# A helical minibinder for a winged helix-turn-helix regulator

The target is a winged helix-turn-helix transcriptional regulator from Eubacteriales: MDEDLRNRFVQTMLRFKKMGIVFPPELDIRMGELMVMKAIEGAAPSEGNDVFVSDIHSYHFMTKPAISQILNGLEEKKYVRRKIDKADRRKIAVTLTPKGKDILAQTKEFADDMIGTVISRFGEDNTRQLIELFTQLTDVSEEVKQEFLNQDNKGGNALD

The starting binder has 70 residues in three helices: DDEEDEELFAELLRVVLKNPGVGMLYYIAMEIIDEEGIDDPEERKEIEKKITKRLLTLGDFLDPLADHFQ

Binder helix 1 lays Phe9 and Leu13 against a hydrophobic patch around target Met35, Val36 and Ile67. Helix 2 begins with backbone hydrogen bonds to target Lys17 and Met19, then runs toward target Lys108 and Ile115. Helix 3 covers target Val10, Met13 and Phe16.

All structures and binding effects here come from a predictive model's assessment of the interface, not from measurement. Mutations are always in the binder, and each mutant is made from the running best, initially the starting design.

## 1. Lys18Gln

Computed binding stays about level, and the mutation is not kept. Either residue hydrogen-bonds to target Lys17 through its backbone, which suggests that the side chain matters little here.

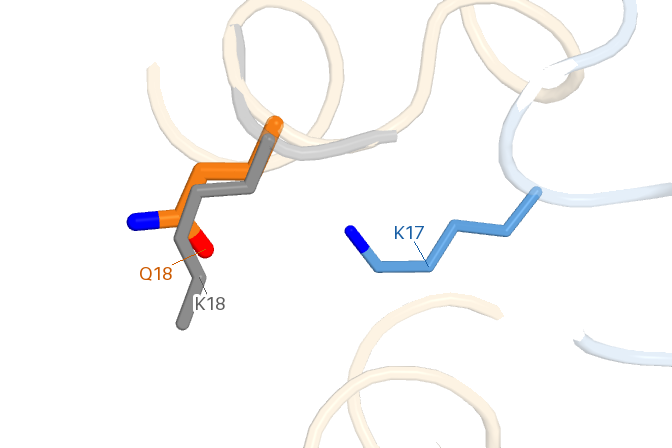
Lys18Gln beside target Lys17, with the old side chain gray, the new one orange and the target blue. Dashes in these pictures mark polar contacts in a single prediction; some don't hold up in repeat predictions, and the text doesn't count them.

## 2. Leu13Phe, Tyr26Lys, Leu62Met

This mutant is far less likely to bind, by the model, and is dropped. Binder Leu13 and Tyr26 originally meet target Met35, while binder Leu62 covers target Met13 and Phe16. The mutant cannot be placed reliably on the target, so its contacts offer no explanation.

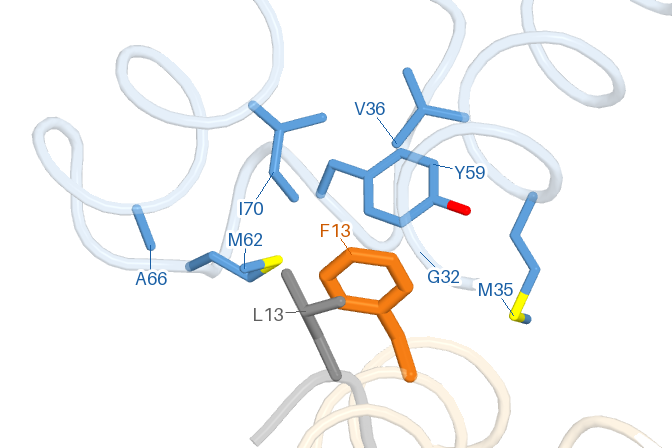
Leu13Phe with target Gly32, Met35, Val36 and Ile70.

## 3. Glu6Gly, Phe61His

The pair is predicted to diminish binding and is set aside. Glycine gives up the glutamate's packing against target Tyr59 and His60. Histidine only grazes target Ser141, whereas phenylalanine rests on it and on target Phe9 and Met13. Either loss could be responsible.

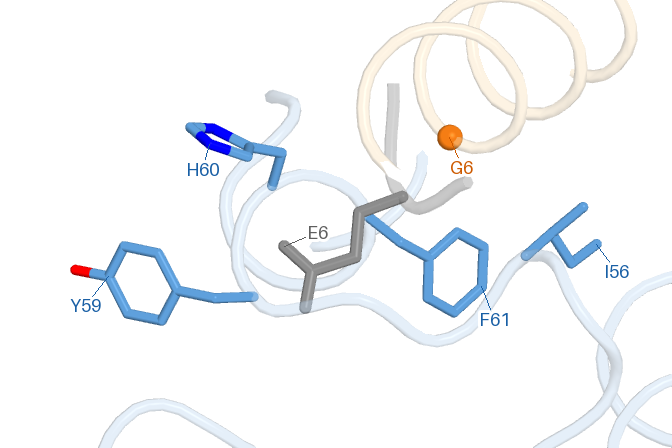
Glu6Gly near target Tyr59, His60 and Phe61.

## 4. Glu48Ala

Computed binding goes down, so the starting design stands. Neither residue at this helix 3 position holds a lasting contact with the target. The salt bridge from binder Asp34 to target Lys38 disappears, but nothing local explains the result.

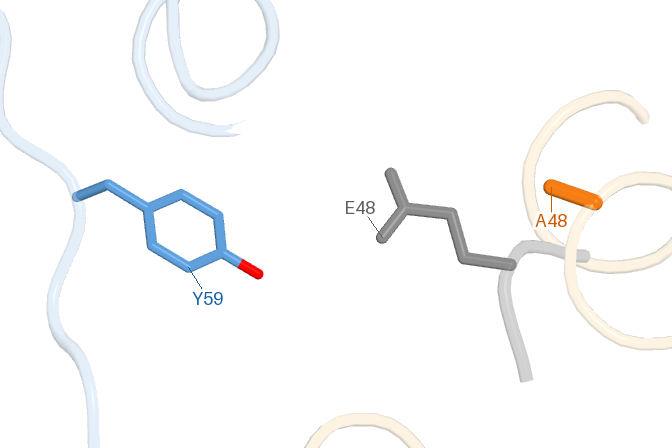
Glu48Ala, shown with target Tyr59.

## 5. Glu6Ile

The modelled interface improves, making this mutant the running best. In helix 1, glutamate lies against target Tyr59 and His60, while isoleucine meets target His60, Phe61 and Lys64. In this setting, a branched hydrocarbon may better suit the rings and the lysine's aliphatic stem. Farther away, binder Tyr27 gains a hydrogen bond to target Asp112.

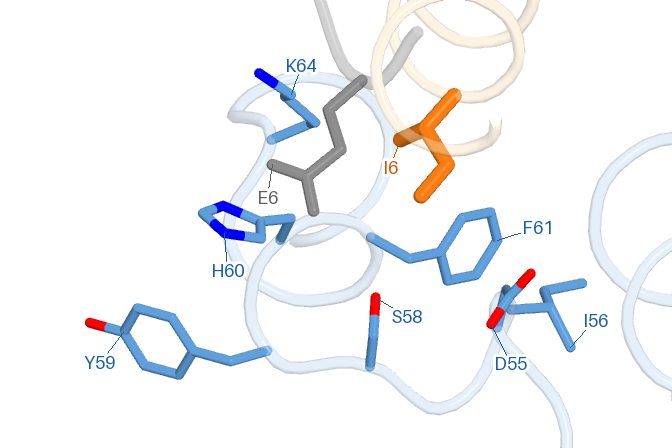
Glu6Ile among target Tyr59, His60, Phe61 and Lys64.

## 6. Gly21Ser, Glu31Lys

Together these helix 2 mutations are predicted to boost binding, and both are carried forward. Serine preserves glycine's backbone pairing with target Lys17 and Met19 and adds side-chain hydrogen bonds to the backbone of target Phe16 and Lys17. Lysine replaces a like-charge encounter with target Asp112 by a salt bridge. Both changes look favorable, but their contributions cannot be separated.

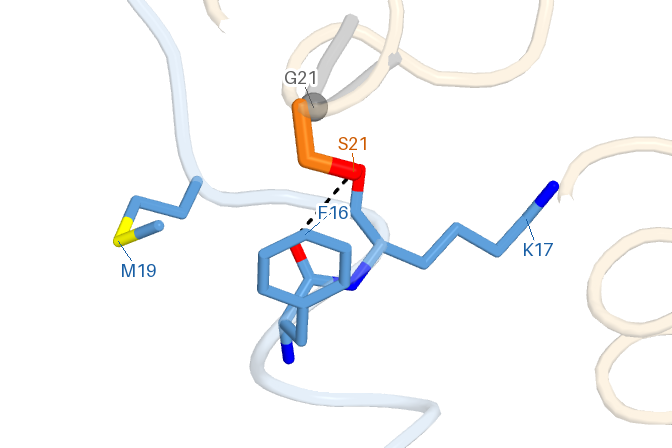
Gly21Ser with target Phe16, Lys17 and Met19.

## 7. Asp2Glu, Leu13Met, Ala66Lys

The modelled interface deteriorates, and none of the three is kept. Binder Glu2 brings its negative charge close to target Asp55, and methionine loses leucine's contact with target Gly32. Binder Lys66, like the alanine, hardly reaches the target. Repulsion or a looser fit in the hydrophobic patch could account for the decline.

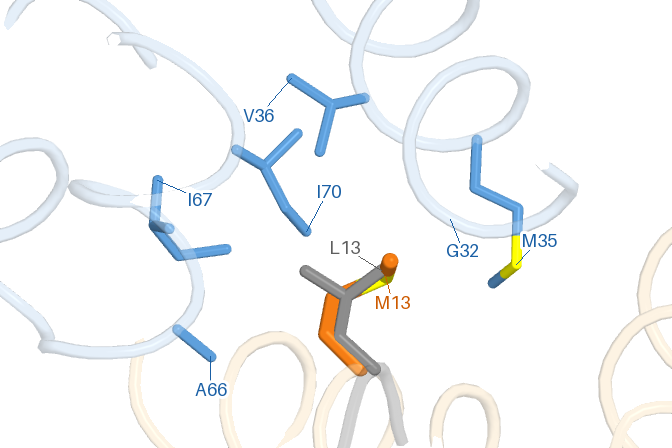
Leu13Met among target Gly32, Met35, Val36, Ile67 and Ile70.

## 8. Leu13Ile, Ser21Met, Phe69Leu

By the model, this mutant is less likely to bind, and the running best holds. Isoleucine, which branches nearer the backbone than leucine, loses target Gly32, Val36 and Ile67. Methionine keeps the backbone pairing at binder position 21 but lacks serine's hydrogen-bonding hydroxyl. Binder Leu69 retains phenylalanine's partners, target Val10 and Leu14, so the other mutations are likelier causes.

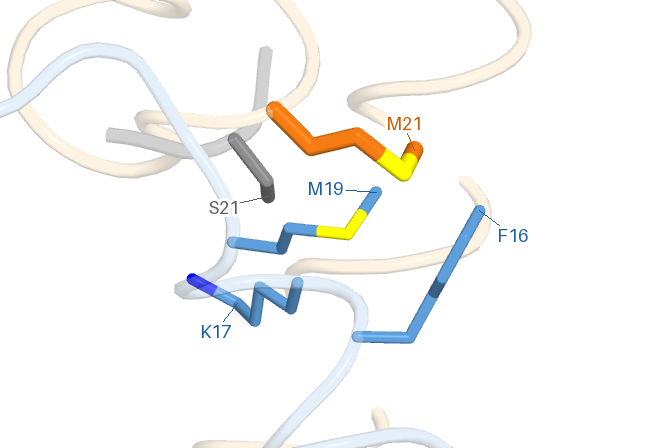
Ser21Met beside target Phe16, Lys17 and Met19.

## 9. Phe61Trp, Ala66Lys

Computed binding falls, and this helix 3 pair is discarded. Tryptophan reaches target Leu137 and hydrogen-bonds to target Ser141, but leaves target Met13. Next door, binder Asp60 loses its salt bridge to target Lys145, while binder position 66 remains peripheral. The larger ring may disturb more than it adds.

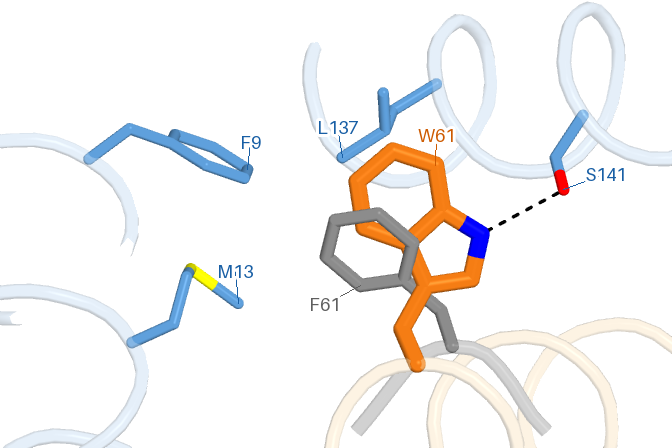
Phe61Trp with target Phe9, Met13, Leu137 and Ser141.

## 10. Pro20Gly, Gly23Phe

The modelled interface deteriorates sharply, and neither mutation is retained. The new phenylalanine finds target Ile21, Met31, Leu34 and Met35. However, proline's packing against target Lys18 is gone, as are the hydrogen bonds from binder Ser21 to target Lys17. Added flexibility or bulk probably unseats the start of helix 2, outweighing the new hydrophobic contacts.

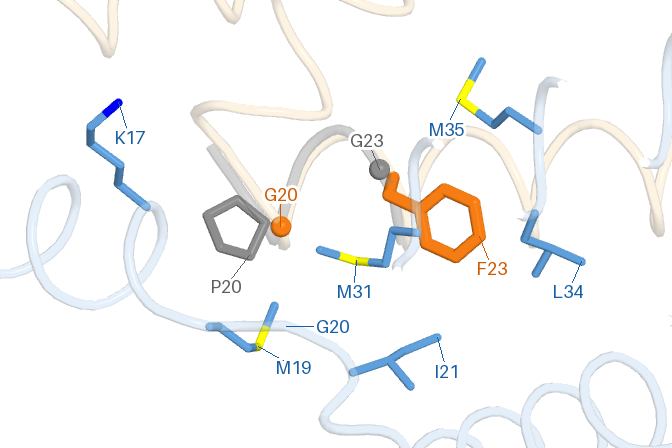
Pro20Gly and Gly23Phe with target Lys17, Ile21, Met31, Leu34 and Met35.

## 11. Glu7Leu, Phe9Met, Leu65Trp

These mutations are predicted to diminish binding greatly and are dropped. Binder Leu7 cannot make glutamate's salt bridge to target Lys64, and binder Met9 holds none of phenylalanine's contacts in the hydrophobic patch. On helix 3, tryptophan keeps target Val10 but loses target Met13 and Leu14. The damage may therefore be shared between helices.

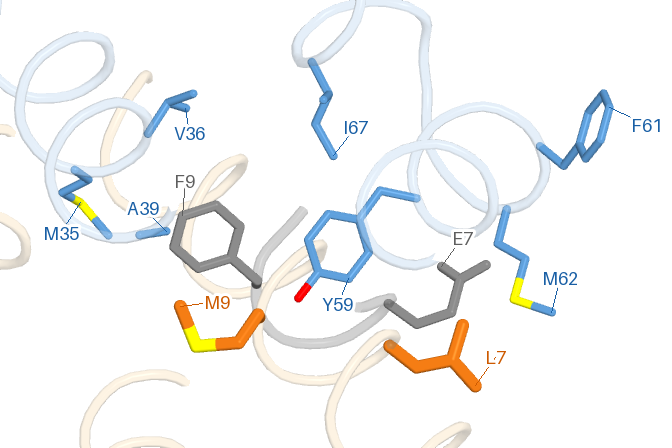
Phe9Met and Glu7Leu with target Met35, Val36, Ala39, Phe61 and Ile67.

## 12. Ile6Glu, Leu17Arg, Tyr26Trp

Computed binding goes up, and this mutant becomes the running best. Tryptophan keeps tyrosine's contact with target Met35 and extends to target Lys38, which binder Met30 now also meets. Binder Arg17 merely brushes target Gln69, where leucine had no stable partner. The restored binder Glu6 keeps target Lys64 but loses target His57 and His60. A broad indole against methionine and lysine side chains is a plausible source of the gain, though it is not tested alone.

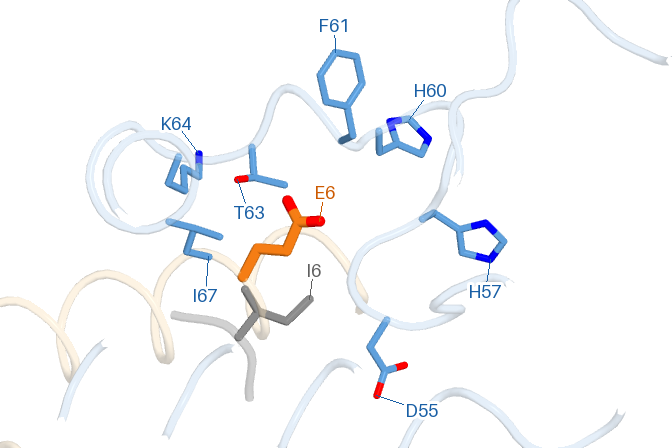
Ile6Glu near target His57, His60 and Lys64.

## 13. Ser21Glu

This single mutation is predicted to diminish binding, so serine stays. Glutamate still lies against target Phe16 and Lys17, but both the hydroxyl's hydrogen bonds and the backbone pairing vanish. Binder Met24 also loses target Met19 and Gly20. A longer, charged group that cannot donate hydrogen bonds seems poorly suited to this stretch of target backbone.

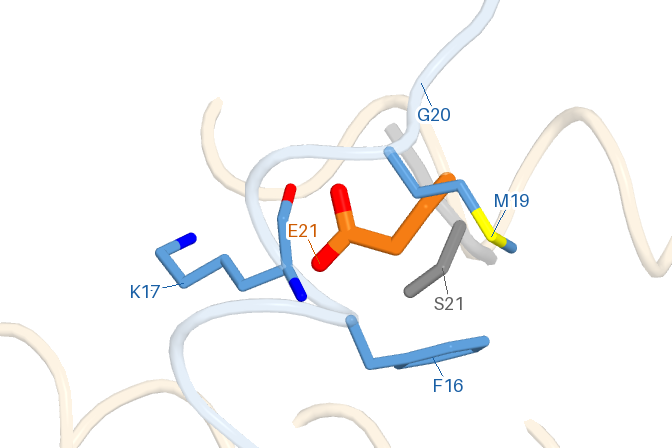
Ser21Glu with target Phe16, Lys17, Met19 and Gly20.

## 14. Leu13Phe, Lys31Glu

Computed binding drops steeply, leaving the running best unchanged. Phenylalanine trades target Val36 for target Ala66. Glutamate forms salt bridges to target Lys38 and Lys108 but faces the like charge of target Asp112, which loses its bonds to binder positions 27 and 31. Altered packing and disruption around that aspartate may both contribute.

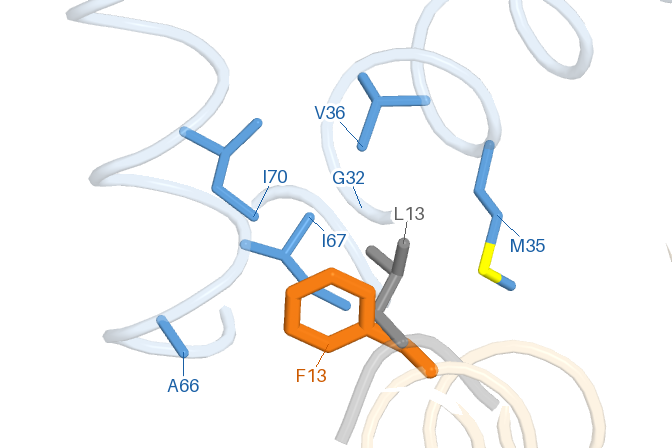
Leu13Phe among target Gly32, Met35, Val36, Ala66, Ile67 and Ile70.

## 15. Arg14Glu, Lys45Arg, Ala66Glu

The mutant is about as likely to bind as the running best, by the model, and is not adopted. Binder position 14 loses only a glancing contact with target Ala66, and binder Glu66 rests on target Lys17 as alanine does. Binder Arg45 forfeits the salt bridge to target Asp55, suggesting that this bridge is dispensable or its loss is offset.

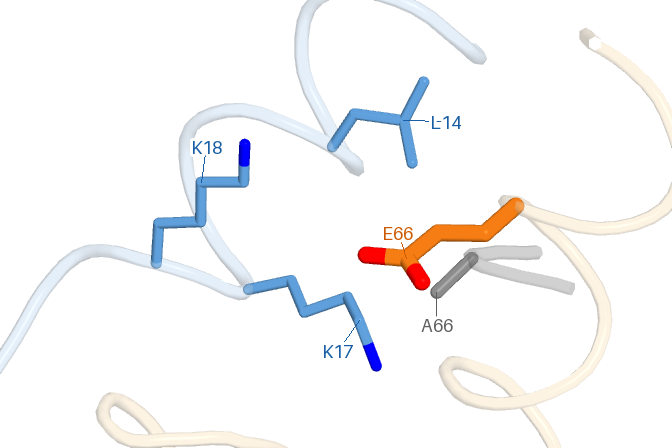
Ala66Glu beside target Leu14, Lys17 and Lys18.

## 16. Glu6Ile, Arg14Glu, Ala66Glu

Computed binding is essentially unchanged, and the running best stays. Isoleucine adds packing against target His60 and Phe61, binder Glu14 again has no steady partner, and binder Glu66 now forms salt bridges to target Lys17 and Lys18. The contacts do not explain why these additions bring no gain. Isoleucine's earlier benefit may depend on the surrounding sequence.

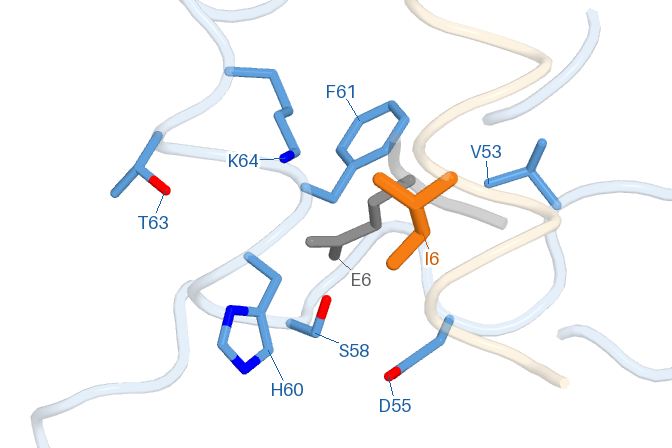
Glu6Ile with target His60, Phe61 and Lys64.

## 17. Phe9Trp, Leu25Tyr

The model finds this mutant much less likely to bind, and it is rejected. Tryptophan keeps target Met35 and gains target Phe61 but loses target Val36 and Ile67, perhaps because it is too large for phenylalanine's place. Tyrosine loses leucine's faint contact with target Phe16 and could also disturb the binder's own packing.

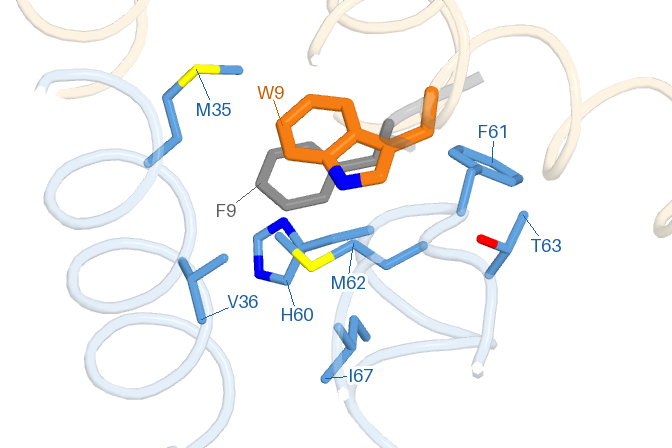
Phe9Trp among target Met35, Val36, Phe61 and Ile67.

## 18. Met24Arg, Leu25Asp, Ala66Gln

The modelled interface deteriorates severely, and the mutations are not kept. Arginine reaches target Phe16 but loses methionine's contacts with target Met19, Gly20 and Ile115, while aspartate puts a charge near that same phenylalanine. The hydroxyl of binder Ser21 loses its hydrogen bonds. Charges in this largely nonpolar region probably outweigh the new hydrogen bond from binder Gln66 to target Lys17.

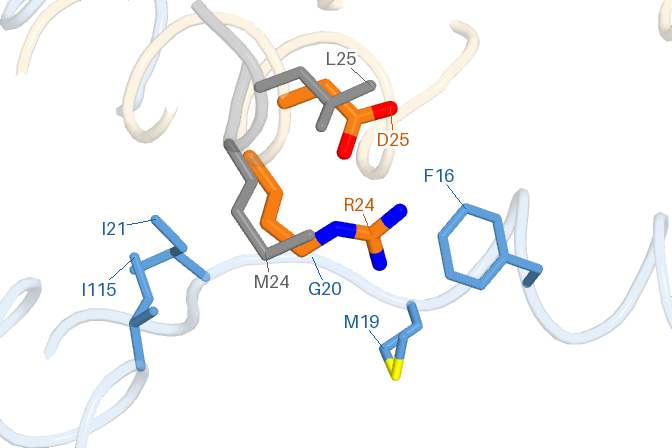
Met24Arg and Leu25Asp with target Phe16, Met19, Gly20, Ile21 and Ile115.

## What this target wants

The overall best is mutant 12, which is predicted to bind far better than the start. It carries Leu17Arg, Gly21Ser, Tyr26Trp and Glu31Lys: DDEEDEELFAELLRVVRKNPSVGMLWYIAMKIIDEEGIDDPEERKEIEKKITKRLLTLGDFLDPLADHFQ

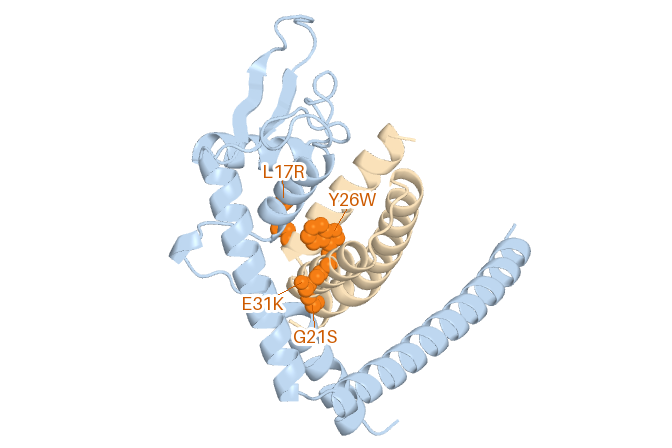
The final complex, with the target pale blue, the binder pale orange and the side chains that differ from the start as orange spheres.

The predictions favor closely fitted hydrophobic residues against target Met35, Val36 and Ile67, namely phenylalanine at binder position 9 and leucine at 13. Every mutant that replaces either fares worse, although each also carries other mutations. Nearby, the best design uses tryptophan at binder position 26 to span target Met35 and Lys38.

On helix 2, they favor a small hydrogen-bond donor at position 21, where serine engages the backbone of target Phe16 and Lys17, flanked by binder Pro20, Gly23 and nonpolar Met24 and Leu25. Target Asp112 appears best served by a positive residue at binder position 31 and a hydrogen bond from binder Tyr27. On helix 3, they favor keeping Phe61, along with the hydrophobic Leu62, Leu65 and Phe69 that cover target Phe16, Met13 and Val10.

Binder positions 14, 18 and 45 tolerate the changes tried, and the preference at 6 appears to depend on context. The predictions argue against glutamate at binder positions 21 and 31, charges at 24 and 25, and larger rings that gain new contacts at the expense of established packing or backbone hydrogen bonds.